The target is a bacterial cytidine deaminase.

Target sequence: MDIKKDNAMYMEIALLTSKRSYAKRLKVGCVIVKNHSIISFGWNGMPTGYDNCCEDEVDGKLITKPEVQHAELNAIAKLAQNGYSSEGAKIFITHSPCLHCSLLIQKCGIKEVYYHTTYRSSDGLEFLKKSGIKVEQL

Starting binder sequence: GEEEEEFEKLLEDFFSNEDLAEFFRELYKALSKDLTPSQKKIFAKMFEKAIKEIKKENLNNFGRNAALINILLMIRKELKEEEEKEKQ

Computed backbone of the complex, before any changes:
């Protein structure tokens, strides 16, 4: 009831964060919640100090630059940079995490993963479920 | 109005990053969308107060953003809870 309304609101905020992404192919947003508080948020984009354009154009096709950082990475990295733990946290991601981000999520002690849109591969979601992490589509 | 101009200036002064200012502007609009006109006035005043109080804190941008988001969520929750009590 209140928990479900809170989780829906956290996902709405994650969707709002995704609007800040300069990526043309896919805009991803993320919030991390602990003790009923948002402790971090982020979106996919180029590293600090780089131009914001996330794609190269090759033969008329947009190719995502390899330096583009995932929303999950940006949100988690901010916690580490600022000395905060994500142990026991919830994470809300606009798109299902890839395997690499899922490994990071698990290693950071995050216990609940919520995603809005299924994205291509299920390898990340399968890993999270096998690891005993709650995974739910919102 | 004078209140809207003060609010926009407060956002511009508080955020040096235009992307963050726009995010918080959109968040404010989303959180206030289903509020009554009376509640919107209270929400705006409490938001302005929150920004001023956070500026007094010697926080980095990470801490400021986290504090502001959570204060906005708390204010909205309190306004909605008061509305429910009045319907009883």
């Amino acid at each position: 009831m209140d928990i479900k309304k809170d989780n829906a609101m956290y996902m709405e905020i994650a969707l709002l964060t995704s609007k800040r992404s300069y990526a043309k192919r896919l805009k991803v947003g993320c919030v991390i919640v602990k003790n009923h508080s948002i402790i971090s948020f982020g979106w996919n984009g180029m590293p600090t100090g780089y131009d914001n354009c996330c794609e190269d154009e090759v033969d008329g096709k947009l190719i995502t630059k390899p330096e583009v950082q995932h929303a999950e990475l940006n949100a988690i990295a901010k916690l580490a940079q600022n000395g905060y733990s994500s142990e026991g946290a919830k994470i809300f991601i606009t798109h299902s995490p890839c395997l690499h981000c899922s490994l990071l999520i698990q290693k950071c002690g995050i216990k609940e993963v919520y995603y809005h849109t299924t994205y291509r591969s299920s390898d990340g979601l399968e890993f999270l479920k096998k690891s005993g992490i709650k995974v739910e589509q919102l | 109005g004078e209140e809207e101009e003060e609010f926009e200036k407060l956002l511009e002064d508080f955020f040096s990053n235009e992307d963050l200012a726009e995010f918080f502007r959109e968040l404010y609009k989303a959180l206030s969308k289903d509020l009554t006109p009376s509640q919107k006035k209270i929400f705006a005043k409490m938001f302005e107060k929150a920004i001023k109080e956070i500026k007094k804190e010697n926080l980095n941008n990470f801490g400021r953003n986290a504090a502001l988001i959570n204060i906005l969520l708390m204010i909205r929750k309190e306004l909605k809870e008061e509305e429910e009590k009045e319907k009883q």

All structures and binding outcomes described here are computed predictions, not measurements.

## Trial 1: F62->L

What effect does F62->L, in the binder's fourth helix, have on binding to the target? Predicted binding improves.

In the starting design, F62 rests against target S40, K78, N82 and Y84. Leucine keeps these neighbours and also reaches target L79. Nearby, binder N60 now packs against target N82 and binder A66 against target I39. Farther off, binder D19 picks up target W43, while binder L27 loses target I13. A smaller, more flexible hydrophobic side chain probably settles into this site more easily than a rigid ring. This variant becomes the template, the best design so far, on which new substitutions are made and against which they are judged.

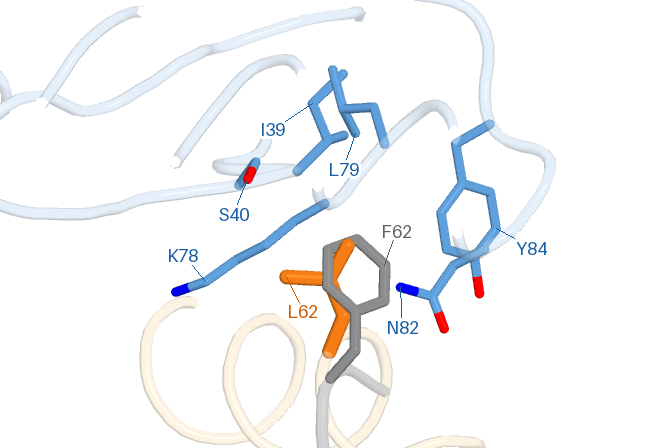
Binder F62->L among target I39, S40, K78, L79, N82 and Y84, with the old side chain gray, the new one orange and target residues blue. The close-ups each come from a single predicted structure, whose polar contacts are dashed; the text follows the consensus of the predictions, so the two can differ.

## Trial 2: D34->Y, L62->F, L73->I

How do D34->Y, L62->F and L73->I together affect the binder's affinity for the target? Predicted affinity decreases sharply.

Restoring phenylalanine at binder position 62 gives up target L79, and the neighbouring gains made by binder N60 and A66 go too. Binder position 73, in the fourth helix, contacts target M9 and I13 with either side chain, and loop position 34 has no lasting contact before or after. A new salt bridge from binder K77 to target D6 does not rescue the design. Reversing a helpful substitution plausibly contributes, but this trial cannot apportion the loss. The template stays.

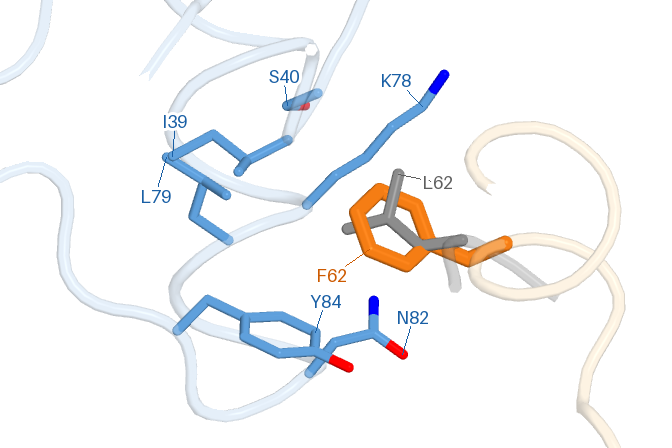
Binder L62->F with target I39, S40, K78, L79, N82 and Y84.

## Trial 3: F23->P, N70->Y

Is this binder improved by F23->P with N70->Y? It appears not; predicted binding worsens greatly.

In the template, F23 of the second helix lies against target L16, T17 and R20. Binder N70, in the fourth helix, packs against target S37 and I38 and hydrogen-bonds to the I38 backbone. The variant cannot be placed reliably on the target, so its contacts are unknown. Proline removes a broad aromatic surface and tends to disrupt helices, while tyrosine replaces a compact amide with a bulky ring. Either could be responsible, and neither is kept.

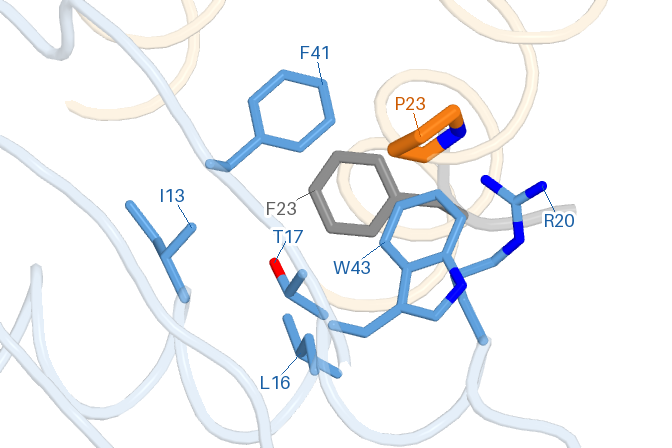
Binder F23->P with target I13, L16, T17, R20, F41 and W43.

## Trial 4: L62->I, N70->V

Suppose L62->I and N70->V were present. Would this become a poorer binder of the target? Yes, a much poorer one, by prediction.

Again no dependable bound structure emerges. Valine's side chain cannot make the hydrogen bond that binder N70 offers the backbone of target I38. Isoleucine is as hydrophobic as leucine but branches nearer the backbone, which may suit the space by target K78, N82 and Y84 less well. Both new residues also favor helices less than leucine does. Their effects cannot be separated, and the template is unchanged.

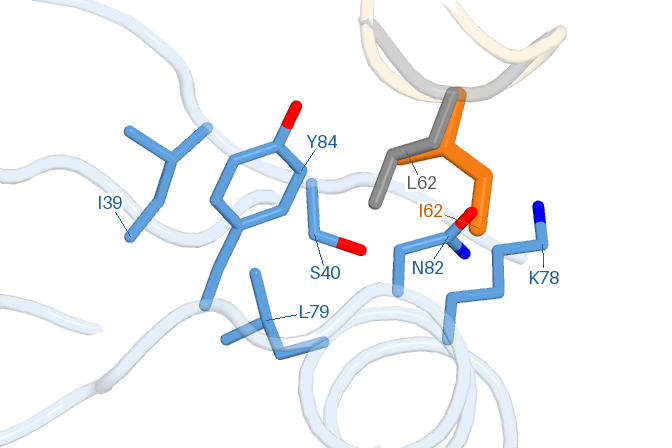
Binder L62->I, with the variant laid onto the earlier design's pose, beside target I39, S40, K78, L79, N82 and Y84.

## Trial 5: N60->V, L73->I

If I introduce N60->V and L73->I, does binding go down? Yes, it is predicted to drop steeply.

Binder N60, in the loop before the fourth helix, hydrogen-bonds to target N82 and packs against it. Valine has no polar side-chain group and loses this contact altogether. Binder I73 keeps the same partners as leucine, target M9 and I13. Elsewhere, binder L20 leaves target F41 and binder L62 leaves target S40. The missing amide is the more obvious suspect, though it is not tested alone. Both substitutions are set aside.

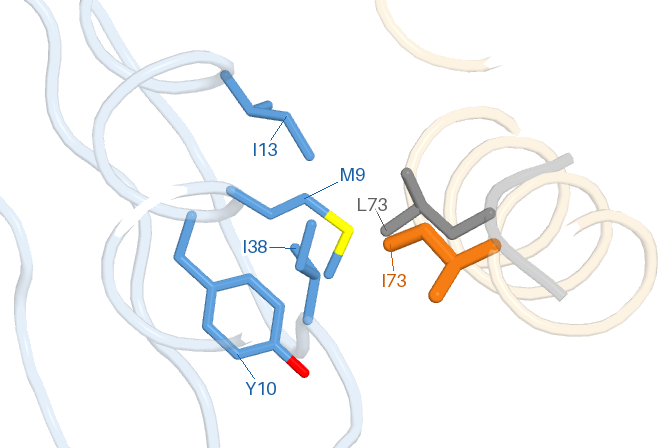
Binder L73->I with target M9, Y10, I13 and I38.

## Trial 6: D19->Q, F23->H

Can you tell me how binding shifts, if at all, with D19->Q and F23->H? It shifts far downward in the prediction.

Both positions belong to the binder's second helix. D19 hydrogen-bonds to target Y22 and packs against Y22 and W43, while F23 covers target L16, T17 and R20. The variant has no trustworthy placement on the target. Histidine is smaller and more polar than phenylalanine and may cover that patch poorly, while glutamine lengthens the side chain facing Y22 and removes its charge. Either may matter, and the template stands.

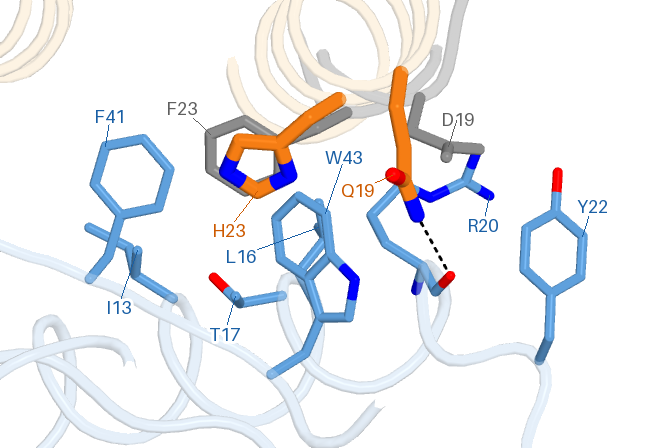
Binder F23->H and D19->Q with target I13, L16, T17, R20, Y22, F41 and W43.

## Trial 7: F7->M, E26->T, T36->N

What do F7->M, E26->T and T36->N do to binding? Predicted binding suffers badly.

Binder positions 7, in the first helix, and 36, in a loop, have no persistent target contact in either design. Binder E26 only grazes target L16 and K19, and threonine grazes just L16. Yet binder D19, L20 and L27 lose their packing against target W43, F41 and L16, respectively. The substituted residues' own contacts explain little, so the cause may be a change in how the second helix is supported. None is carried forward.

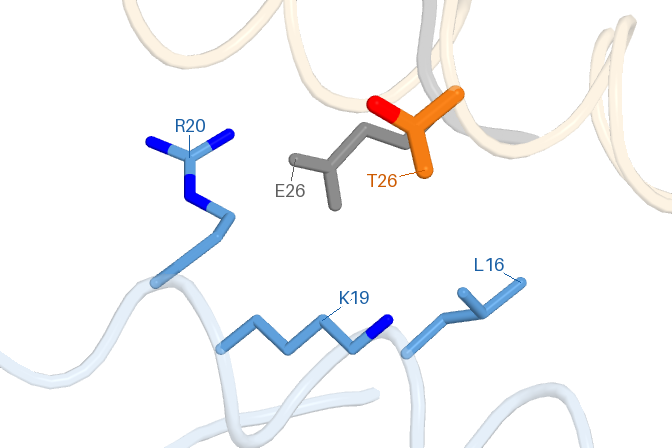
Binder E26->T with target L16, K19 and R20.

## Trial 8: D34->Y

How does D34->Y alone affect affinity for the target? Computed affinity falls a long way.

Neither side chain at this binder loop position holds a contact with the target, so the contacts do not explain the result. Aspartate often stabilises turns and helix ends, and a large aromatic replacement might disturb that local structure. This substitution could also account for much of the loss in trial 2. The template keeps D34.

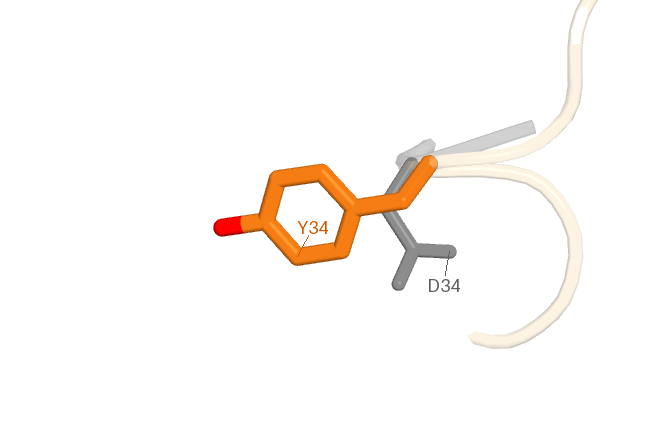
Binder D34->Y, with no target residue close enough to be drawn.

## Trial 9: A66->I

Does A66->I improve this binder? It appears not; predicted binding hardly changes.

Binder A66, in the fourth helix, touches target I39. The larger isoleucine extends to target F41 and Y84 as well. However, binder N60 stops packing against target N82, and binder L62 loses target S40 and L79. There seems to be room for a bigger hydrophobic group, but its gains may be offset by its neighbours' losses. The template retains alanine.

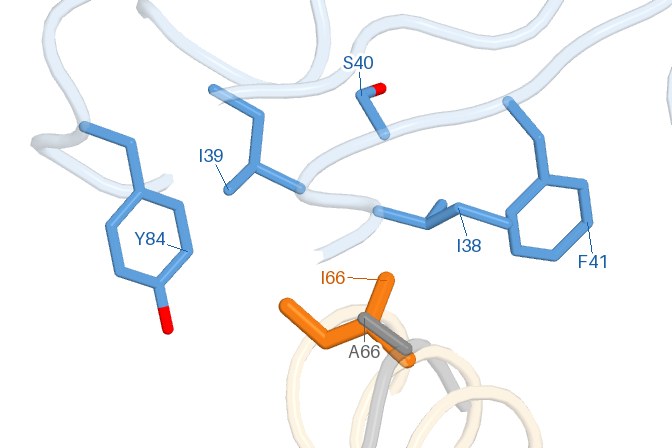
Binder A66->I with target I38, I39, S40, F41 and Y84.

## Trial 10: G1->S, D19->E, L62->F

Suppose the binder carried G1->S, D19->E and L62->F. Would it be a poorer binder? Yes, it is expected to be far poorer.

Binder position 1 stays clear of the target. E19 preserves the hydrogen bond to target Y22 and adds one through the backbone with target R20, but no longer packs against target W43. Its neighbours, binder L20 and E22, lose their packing against target F41 and R20, although binder L27 and L31 gain target I13 and M9. Binder F62 again lacks the contact with target L79. The longer acid may shift the second helix, adding to the likely cost of phenylalanine, but neither is isolated here. The template stays.

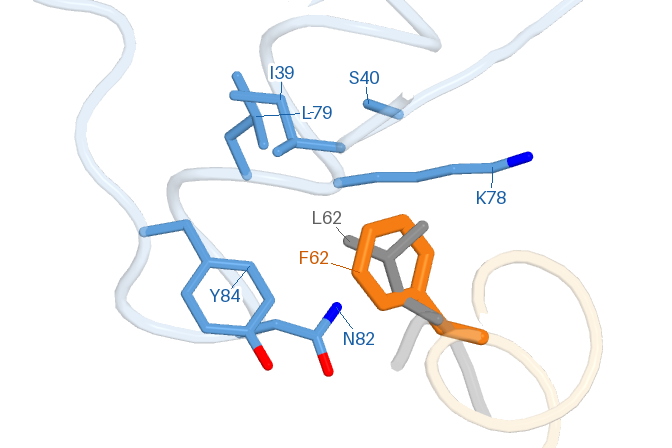
Binder L62->F beside target I39, S40, K78, L79, N82 and Y84.

## Trial 11: E22->R

So if I introduce E22->R, does binding go down? Yes, the prediction shows a large drop.

Binder E22, in the second helix, lies against target R20. Arginine in its place makes no stable target contact, and packing is also lost between binder D19 and target W43, binder N60 and target N82, and binder L62 and target L79. The likely cause is charge: a negative side chain beside R20 becomes a positive one that repels it. The template keeps E22.

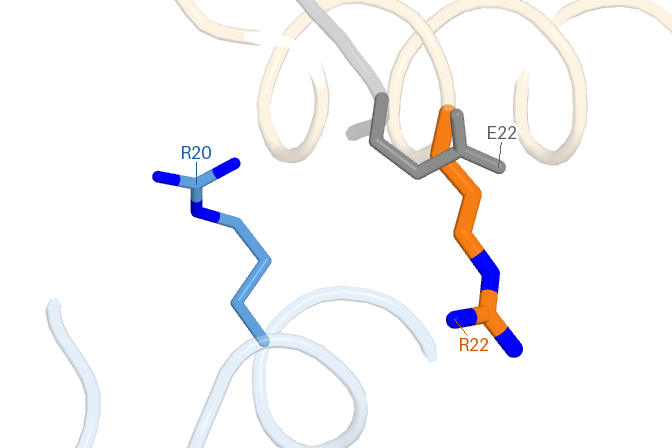
Binder E22->R with target R20.

## Trial 12: F23->W, A66->I, L73->I

How does binding shift, if at all, with F23->W, A66->I and L73->I? It is predicted to shift strongly upward.

Binder W23 keeps phenylalanine's packing against target T17 and R20, trades L16 for F41, and adds a hydrogen bond to T17. Tryptophan offers both a wider aromatic face and a ring NH, which suits a hydrophobic patch containing a threonine hydroxyl. Binder I66 reaches target I38 as well as I39, while binder I73 keeps target M9 and loses I13. Binder L27 now contacts I13, and binder K77 forms a salt bridge with target D6. Binder D19 and L62 lose target W43 and S40, respectively.

Tryptophan is an attractive explanation, since A66->I alone was about neutral, but the substitutions may cooperate and none can take sole credit. All three enter the new template.

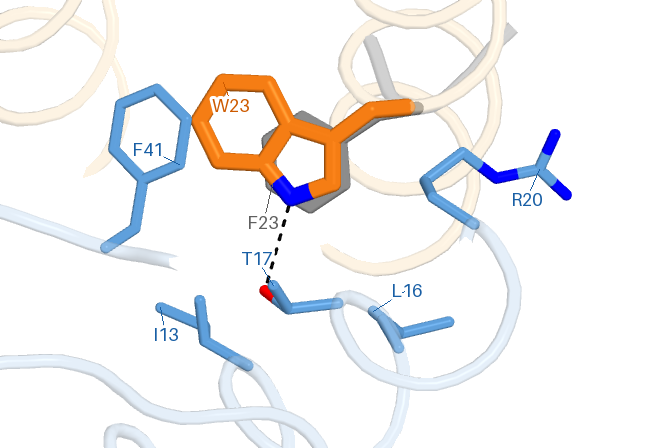
Binder F23->W with target I13, L16, T17, R20 and F41.

## Trial 13: L27->I, I75->V

What is the effect of L27->I with I75->V on binding to the target? Modelled binding improves.

Binder L27, a helical turn beyond W23, touches target I13. Isoleucine contacts both I13 and L16, so its different branching may fit this hydrophobic stretch of target helix better. Binder position 75, in the fourth helix, has no regular target contact with either residue, though it could act through the binder's own packing. The pair is carried forward as the new template.

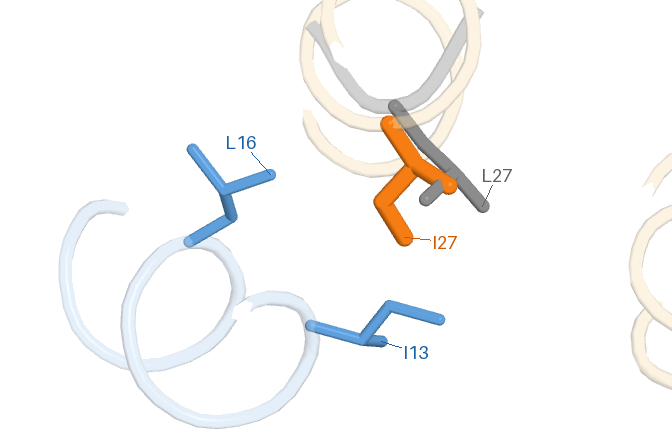
Binder L27->I with target I13 and L16.

## Trial 14: K33->A

How does K33->A affect the binder's affinity? There is no discernible effect on predicted affinity.

Binder K33, at the end of the second helix, forms a salt bridge with target E12. Alanine loses it and makes no replacement contact. The bridge apparently contributes little, perhaps because water competes well for charged groups at the edge of an interface. With nothing gained, the template keeps K33.

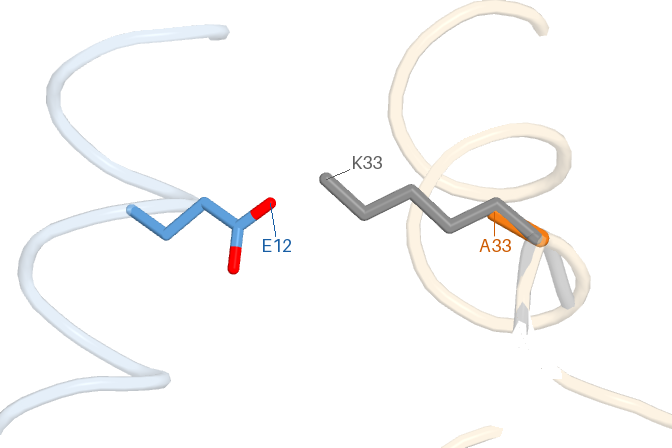
Binder K33->A with target E12.

## Trial 15: W23->Y, N65->L, N70->F

Is the binder improved by W23->Y, N65->L and N70->F? It appears not; binding is predicted to be much worse.

In the template, W23 hydrogen-bonds to target T17 and packs against T17, R20, F41 and W43. In the fourth helix, binder N65 lies against target F41, and binder N70 bonds to the backbone of target I38. The variant yields no convincing complex. Tyrosine has a smaller ring and a differently placed donor, leucine removes the polarity at position 65, and phenylalanine cannot supply N70's hydrogen bond. Every variant replacing N70 has lost a reliable pose, although always with other substitutions present. The template is retained.

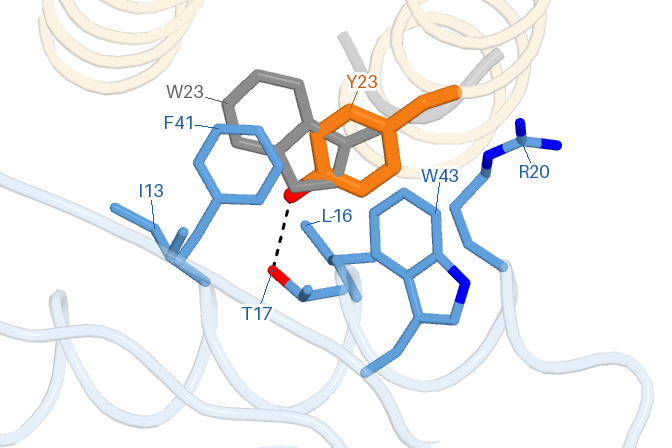
Binder W23->Y with target I13, L16, T17, R20, F41 and W43.

## Trial 16: F24->L, L62->F, G63->A

Suppose F24->L, L62->F and G63->A were made. Would the binder become poorer? Yes, it is predicted to be poorer.

Binder position 24 makes no lasting target contact either way. Binder F62 keeps leucine's partners, target F41, K78, N82 and Y84, and adds S40, while binder A63 loses glycine's marginal contact with Y84. Binder I73 gains target I38, but binder D19, I27 and N60 lose their packing against target Y22, L16 and N82, respectively. Crowding around position 62 would agree with trial 1, though the other substitutions may contribute. The template is unchanged.

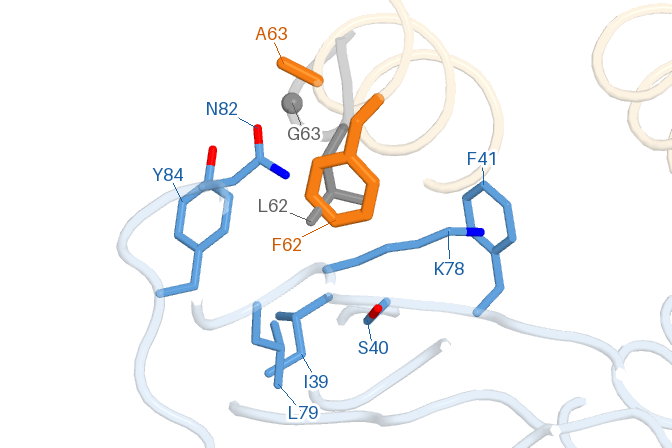
Binder L62->F and G63->A with target I39, S40, F41, K78, L79, N82 and Y84.

## What the target favors

The best design is the template from trial 13, carrying F23->W, L27->I, F62->L, A66->I, L73->I and I75->V. It is predicted to bind far better than the starting design, with a confidently modelled interface.

Final binder sequence: GEEEEEFEKLLEDFFSNEDLAEWFREIYKALSKDLTPSQKKIFAKMFEKAIKEIKKENLNNLGRNIALINILIMVRKELKEEEEKEKQ

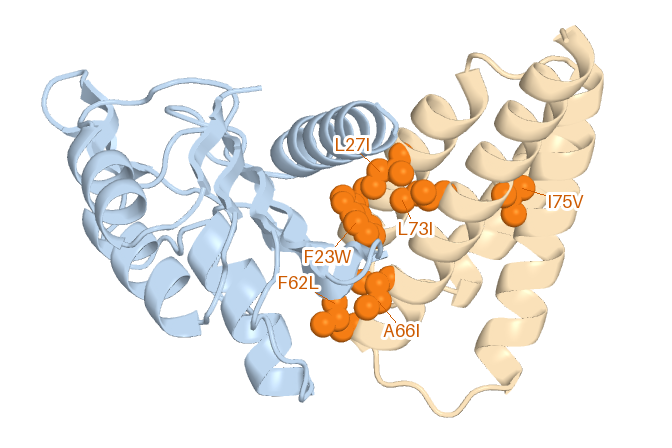
The whole final complex, with the target pale blue, the binder pale orange and side chains that differ from the start shown as orange spheres.

The predictions favor hydrophobic packing from two binder helices, supported by well-placed hydrogen bonds. On the second helix, the best design uses tryptophan at position 23 to bond to target T17 and cover R20, F41 and W43, with isoleucine at 27 against target I13 and L16. Binder L20 also meets target F41, and binder D19 bonds to target Y22. Next to target R20, binder position 22 favors glutamate over arginine.

On the fourth helix, the predictions prefer leucine to phenylalanine at position 62, beside target K78, N82 and Y84. Isoleucines at 66 and 73 are accommodated against target I38, I39 and F41 and against M9, respectively, though neither shows a benefit of its own. The asparagines appear worth preserving: binder N60 bonds to target N82, binder N70 bonds to the backbone of target I38, and binder N65 rests on target F41. The salt bridge from binder K33 to target E12 seems dispensable, while that from binder K77 to target D6 is untested.

The predictions disfavor arginine facing target R20 and tyrosine at binder position 34, even though the latter lies away from the target. Evidence from combined substitutions also argues against proline or smaller rings at binder position 23, and against hydrophobic replacements for the hydrogen-bonding asparagines.